# Side-chain changes in a minibinder for CsoR

The target was the copper-sensing transcriptional repressor CsoR, from Actinomycetes.

Target sequence: MTPEALESERAQAQKRALNRLKRARGQLDAVIRAVEEGRRCSDIVTQLAAVNSALQRAGFSVISSTMRDCASNKEQTPEDVEAQFKELEKLFLSLS

Starting binder sequence: MSEEERRKRAKEVLEEARGLAPYYSLNDPEDLFGLAGDIINGLQLDGFYDEAEELKERMAEIKDPSLVVGAILEVLQKIDPSMTPEEIFDYLFN

A model of the two together, with the target as the first chain:
């Protein structure tokens, strides 16, 4: 894979993660408005669950992109890579 | 709900969809169905339960992703009949 192909792949992954975050933000704004207007509790909770799921997917996109960057870095030792993956695993679990 | 309240809530559904639309690619089938899902949720949140169920049923039956936008526009026109599907499209995406 060429350096240019790696940079394009990285840019696309960043854009996907950003768009997922922006979608989640928009969904949350709708939930906030619904709470302010006293809408039905079951509708609010259902939509809030959807927001939480969208945020988890956005977080996974960020973590997955970082793992690919970490795995392709030739200047790191196997021990450095293992430490980074453990840190990323810890971050993923904190999203759960 | 009253006719006045219905018009207000329809406006809110359209405004929320307009706020989400820039973050979906209409050339990506996953994004098309994702947008439809968010609009279904918005319809439910604003009390358009029949329209939400209709759109949900249509999404389950669609095989060709190019039909997704049309289905969205037709259902949204039901909550705001003062707009044509073309006007709704322009409002959401332009």

All structures and binding outcomes here were predicted by computation, and none was measured in an experiment.

## D46->L

The first candidate carried D46->L in binder helix 2, and predicted affinity decreased. The aspartate had formed salt bridges with target R33 and R39, despite lying near the target's negatively charged E37. With leucine, the binder could not be placed reliably, perhaps because an uncharged side chain could not pair with those arginines. The starting design remained the baseline.

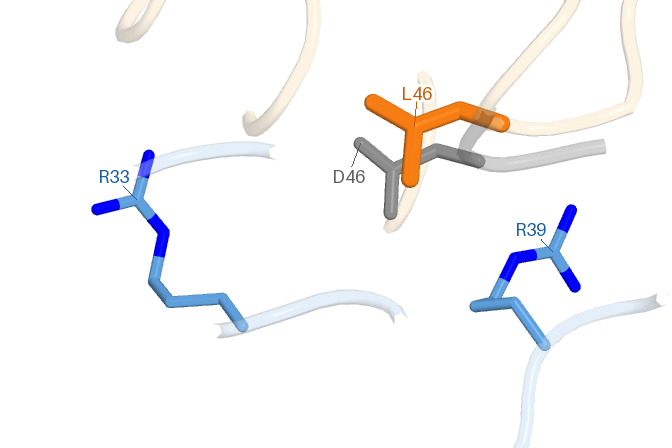
D46->L beside target R33 and R39, with the old side chain in gray, the new one in orange and target residues in blue. Each close-up shows one of several predicted models, with close polar atoms joined by dashes; the text follows the consensus of the predictions, so the two can differ.

## L20->I

In helix 1, L20->I outperformed the baseline in silico and was kept. Both side chains rested against target R23 and G26. Elsewhere, binder D38 and N41 stopped packing against target Q27 and Q47, respectively, and binder D46 lost its salt bridge to target R39. Isoleucine branches closer to the backbone and may have fitted better, but the contacts did not explain the gain.

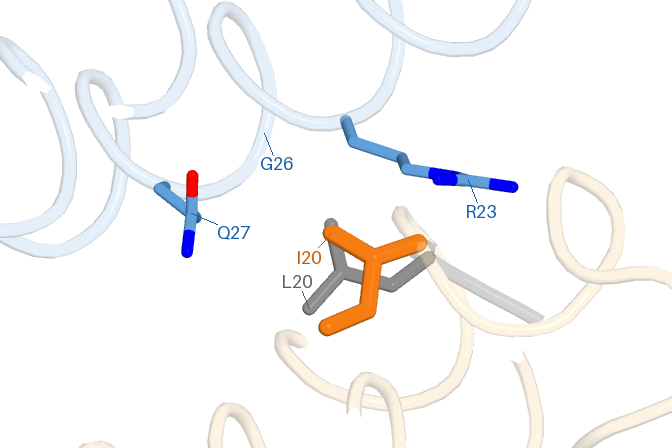
L20->I with target R23, G26 and Q27.

## D31->P

Predicted affinity decreased sharply with D31->P in helix 2. The aspartate had made a salt bridge with target R23, whereas the proline candidate had no dependable binding arrangement. Proline removes the charge and also lacks the backbone hydrogen that holds a helix together, so either loss could have mattered.

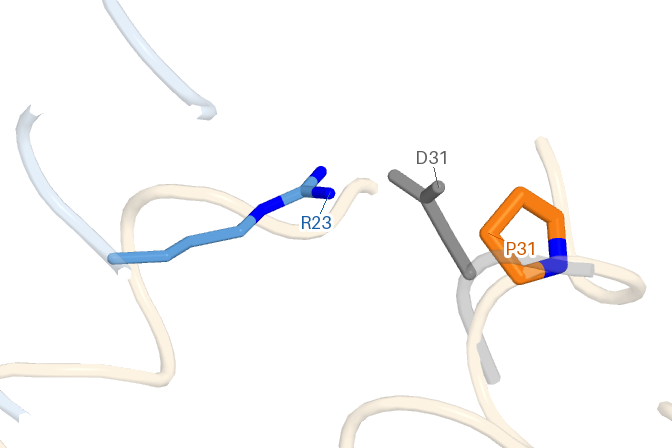
D31->P laid onto the earlier design's pose, with target R23.

## G34->E

G34->E, also in helix 2, had a large positive predicted effect and joined the baseline. Glycine had made no consistent contact with the target, but glutamate formed salt bridges with target R20, R23 and R57. Binder E15 also gained one with target R33. The likely reason for the gain was a negative charge placed within reach of an arginine cluster, though replacing flexible glycine may have steadied the helix too.

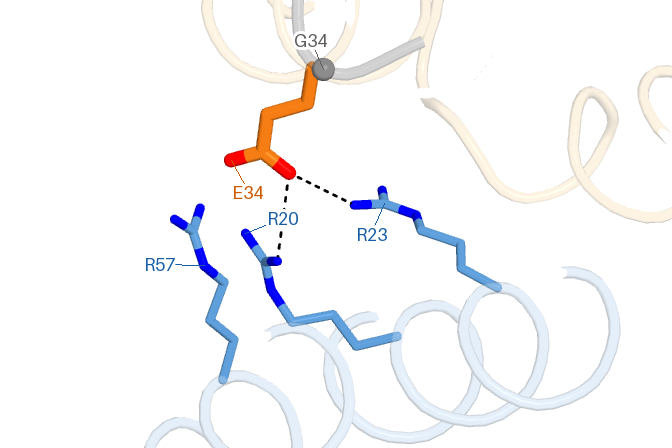
G34->E with target R20, R23 and R57.

## D31->Y

The candidate with D31->Y underperformed in silico by a wide margin. Where aspartate had paired with target R23, there was now a bulky, neutral ring, and no trustworthy complex emerged. Tyrosine is easier on a helix than proline, so the two results together suggested that the missing charge mattered.

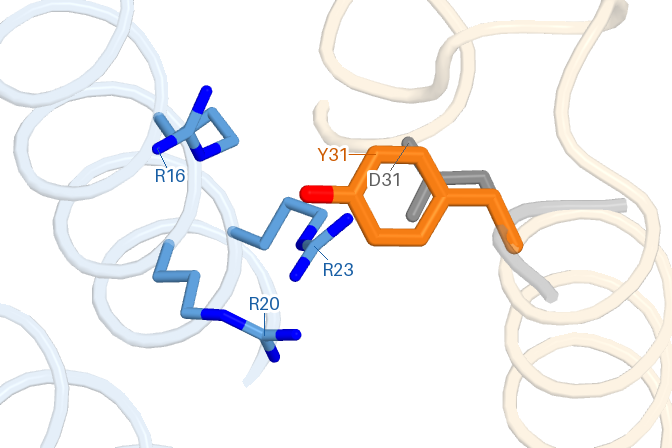
D31->Y with target R16, R20 and R23.

## D31->E

D31->E left predicted affinity about the same, and the baseline kept its aspartate. Glutamate preserved the salt bridge to target R23 despite being one carbon longer. Set beside proline and tyrosine, it implied that this position needed a negative charge but allowed some latitude in reach.

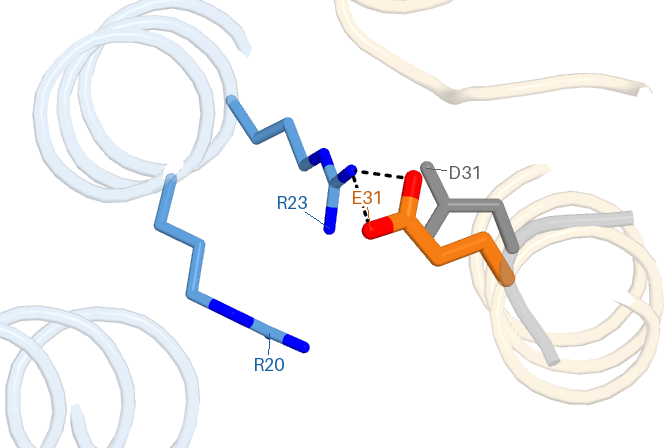
D31->E with target R20 and R23.

## Y24->V

In the loop after helix 1, the predicted effect of Y24->V was negative. Valine still lay against target R23, as tyrosine had, but the surrounding contacts shifted. Binder Y23 traded its backbone hydrogen bond to target R23 for packing, and binder K8 lost a salt bridge to target E37. New contacts, from binder I20 to target Q27 and binder D31 to target R20, did not compensate. The broad aromatic ring may have positioned the loop better than the smaller valine could.

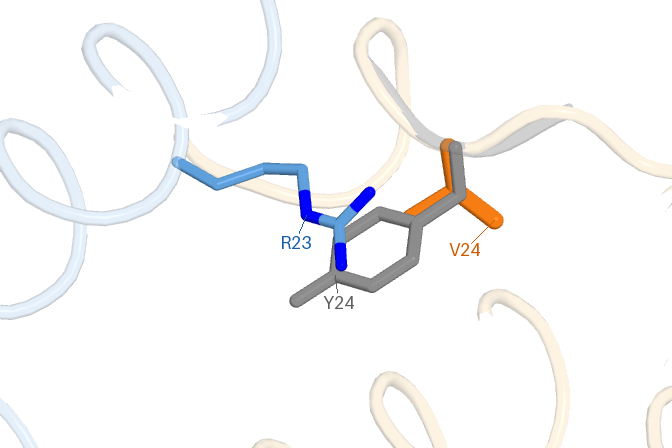
Y24->V with target R23.

## Y23->N

Next door in the same loop, Y23->N caused a steep decrease in predicted affinity. Tyrosine had leaned on target N19 and K22 and made a backbone hydrogen bond to target R23. With asparagine, the binder's placement became uncertain. A short polar side chain probably could not replace the packing surface of the ring.

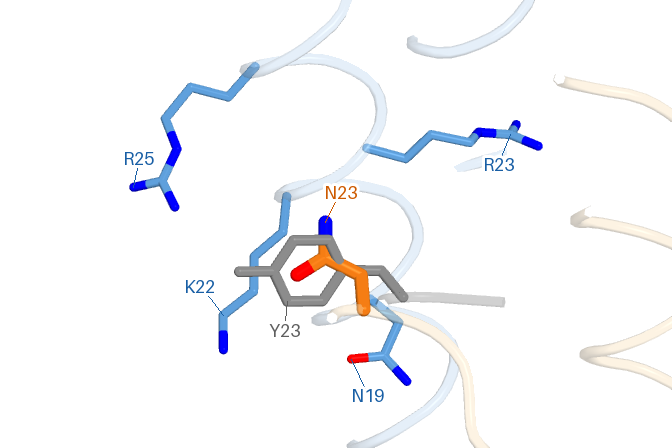
Y23->N with target N19, K22, R23 and R25.

## E30->D

Shortening a helix 2 side chain with E30->D had a neutral predicted effect, and the change was not kept. Glutamate had only grazed target R20, and aspartate made no lasting contact, so there seemed to be little to lose. Binder D46 also ceased to sit near the like charge of target E37, without evident benefit.

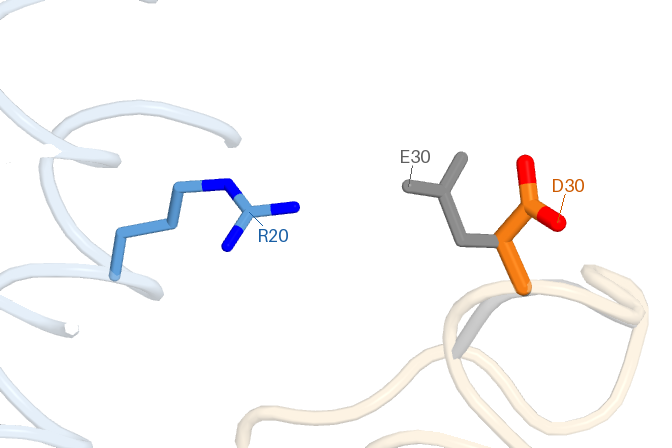
E30->D with target R20.

## G42->L

Predicted affinity increased with G42->L in helix 2, making this candidate the baseline. Glycine had offered no steady contact, while leucine brushed target A30 and Q47. Binder D38 lost its hydrogen bond to target Q27. Such light contact hardly explained the gain, although leucine may have helped by covering a little more surface or by favoring the helix.

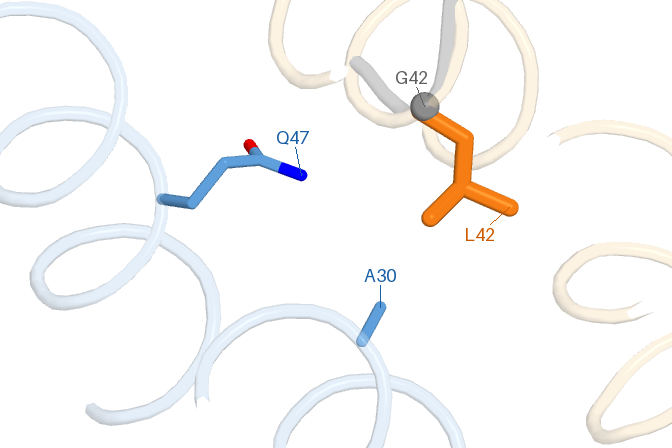
G42->L with target A30 and Q47.

## G47->D

G47->D, in the loop after helix 2, underperformed the baseline in silico. Glycine had scarcely reached target R39. Aspartate formed a salt bridge with it, and binder D38 regained its hydrogen bond to target Q27, but the new charge also sat close to target D43. That repulsion, or the loss of glycine's backbone freedom in a loop, may have outweighed the added bonds.

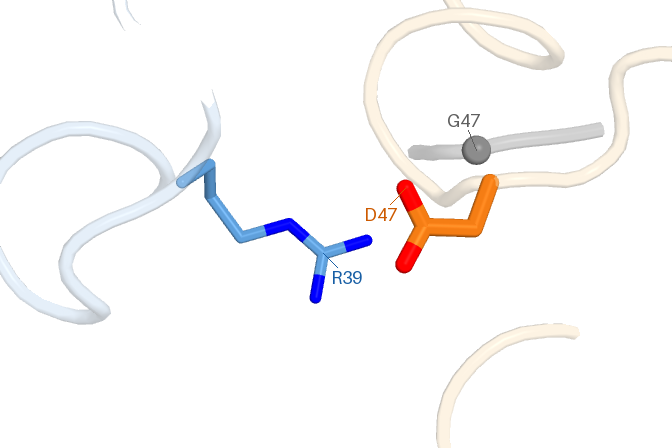
G47->D with target R39.

## L45->K

The predicted effect of L45->K in helix 2 was strongly negative. Leucine had nestled among target A30, A34, D43, I44 and Q47, with a backbone hydrogen bond to target R39. Lysine retained only the packing against target A30, A34 and Q47. Binder K8 also lost its salt bridge to target E37, while binder D38 recovered its bond to target Q27. A slender, charged side chain seemed a poor match for this partly hydrophobic patch.

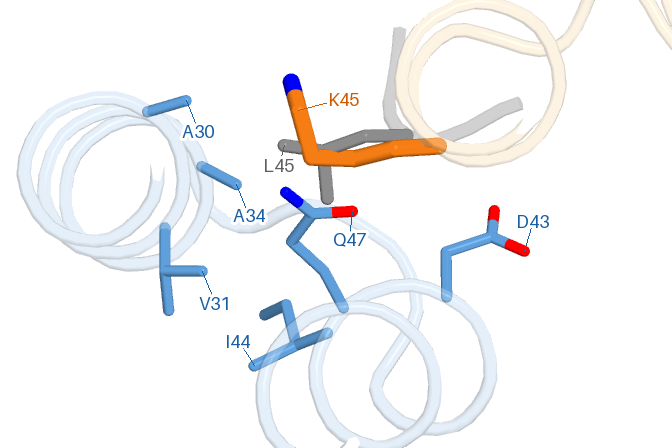
L45->K with target A30, V31, A34, D43, I44 and Q47.

## L45->N

With L45->N, predicted affinity decreased greatly. Asparagine kept the backbone hydrogen bond to target R39 and added a hydrogen bond to the backbone of target A30, but it packed only against target Q47. Both replacements for leucine gave up packing, which suggested that this site depended on a well-fitted hydrophobic side chain.

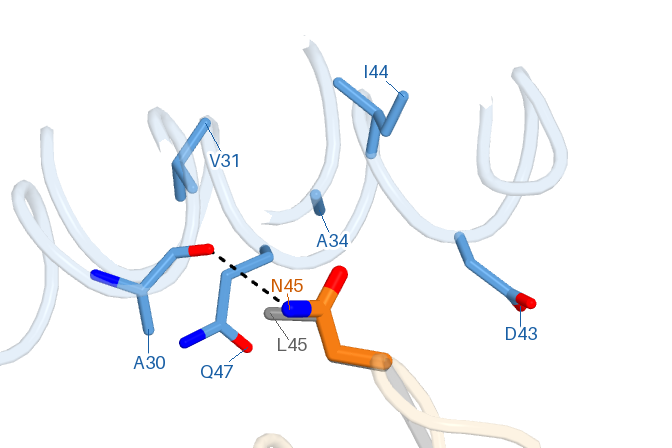
L45->N with target A30, V31, A34, D43, I44 and Q47.

## Y49->H

In helix 3, Y49->H roughly matched the baseline in silico, so tyrosine stayed. Histidine maintained the hydrogen bond to target D43 but gave up tyrosine's packing against target R40 and D43. That packing appeared dispensable, while the value of the hydrogen bond remained untested.

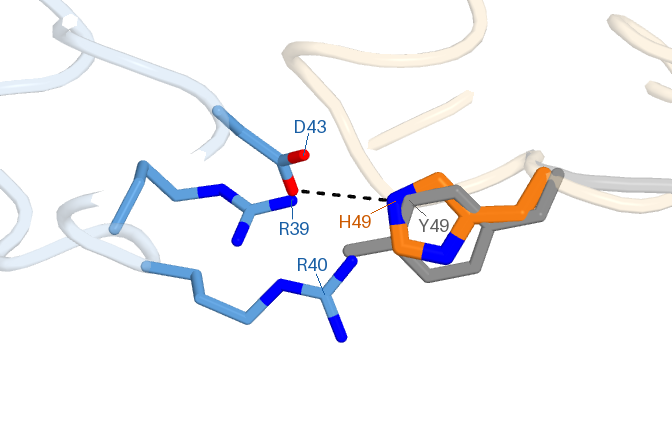
Y49->H with target R39, R40 and D43.

## L67->E

L67->E in helix 4 made no appreciable difference to predicted affinity and was set aside. Neither residue consistently touched the target. Extra negative charge apparently offered little without a partner in reach.

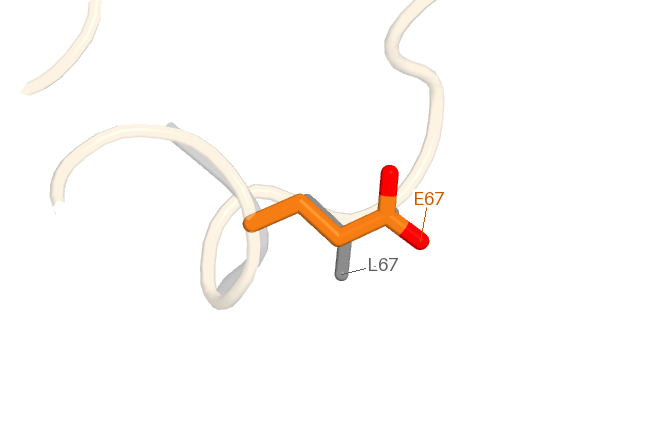
L67->E, with no target residue close enough to be drawn.

## E30->N

Removing a helix 2 charge with E30->N left predicted affinity essentially level, and glutamate was retained. In this baseline, the glutamate had no stable contact with the target, and asparagine made none either. As with aspartate, the position appeared to contribute little.

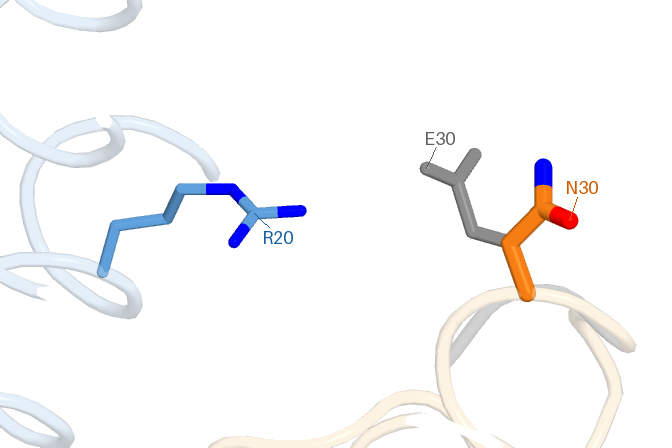
E30->N with target R20.

## The best design: L20->I/G34->E/G42->L

The best design overall combined L20->I/G34->E/G42->L. It far outperformed the starting binder in silico, and its interface was predicted with confidence.

Final binder sequence: MSEEERRKRAKEVLEEARGIAPYYSLNDPEDLFELAGDIINLLQLDGFYDEAEELKERMAEIKDPSLVVGAILEVLQKIDPSMTPEEIFDYLFN

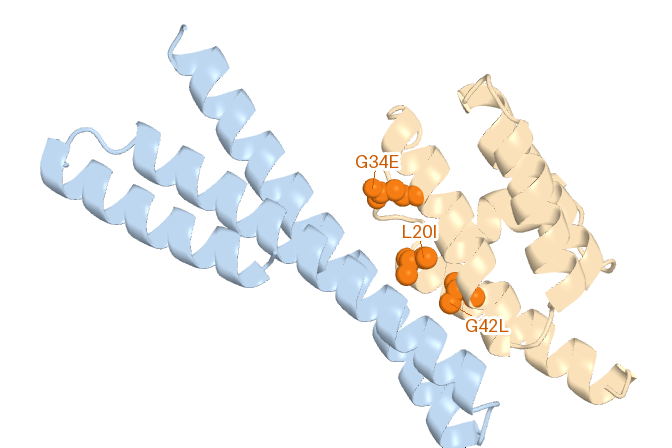
The whole final complex, with the target in pale blue, the binder in pale orange and the side chains of L20->I/G34->E/G42->L as orange spheres.

## What CsoR wants from a binder

The predictions favored acidic side chains aimed at the target's arginines. Binder position 31 accepted aspartate or glutamate opposite target R23, and binder E34 paired with target R20 and R23 in the final complex. Binder E15 and E16 also paired with target R33, though neither was varied.

Packing appeared to carry much of the rest. The predictions preferred leucine at binder position 45, against the patch around target A30, A34 and I44, and tyrosines at binder positions 23 and 24, along target N19, K22 and R23. They also favored isoleucine over leucine at binder position 20 and leucine over glycine at 42, for less clear reasons. Binder positions 30, 49 and 67 tolerated the changes tried.

The predictions argued against removing the binder's charge at 31, shrinking its loop tyrosines, putting a polar or charged residue at 45, or replacing its D46 with leucine, a change tried only in the starting design. Added negative charge was favored only in a suitable setting: it helped among the target's arginines, did little away from the interface, and hurt at binder position 47, beside target D43.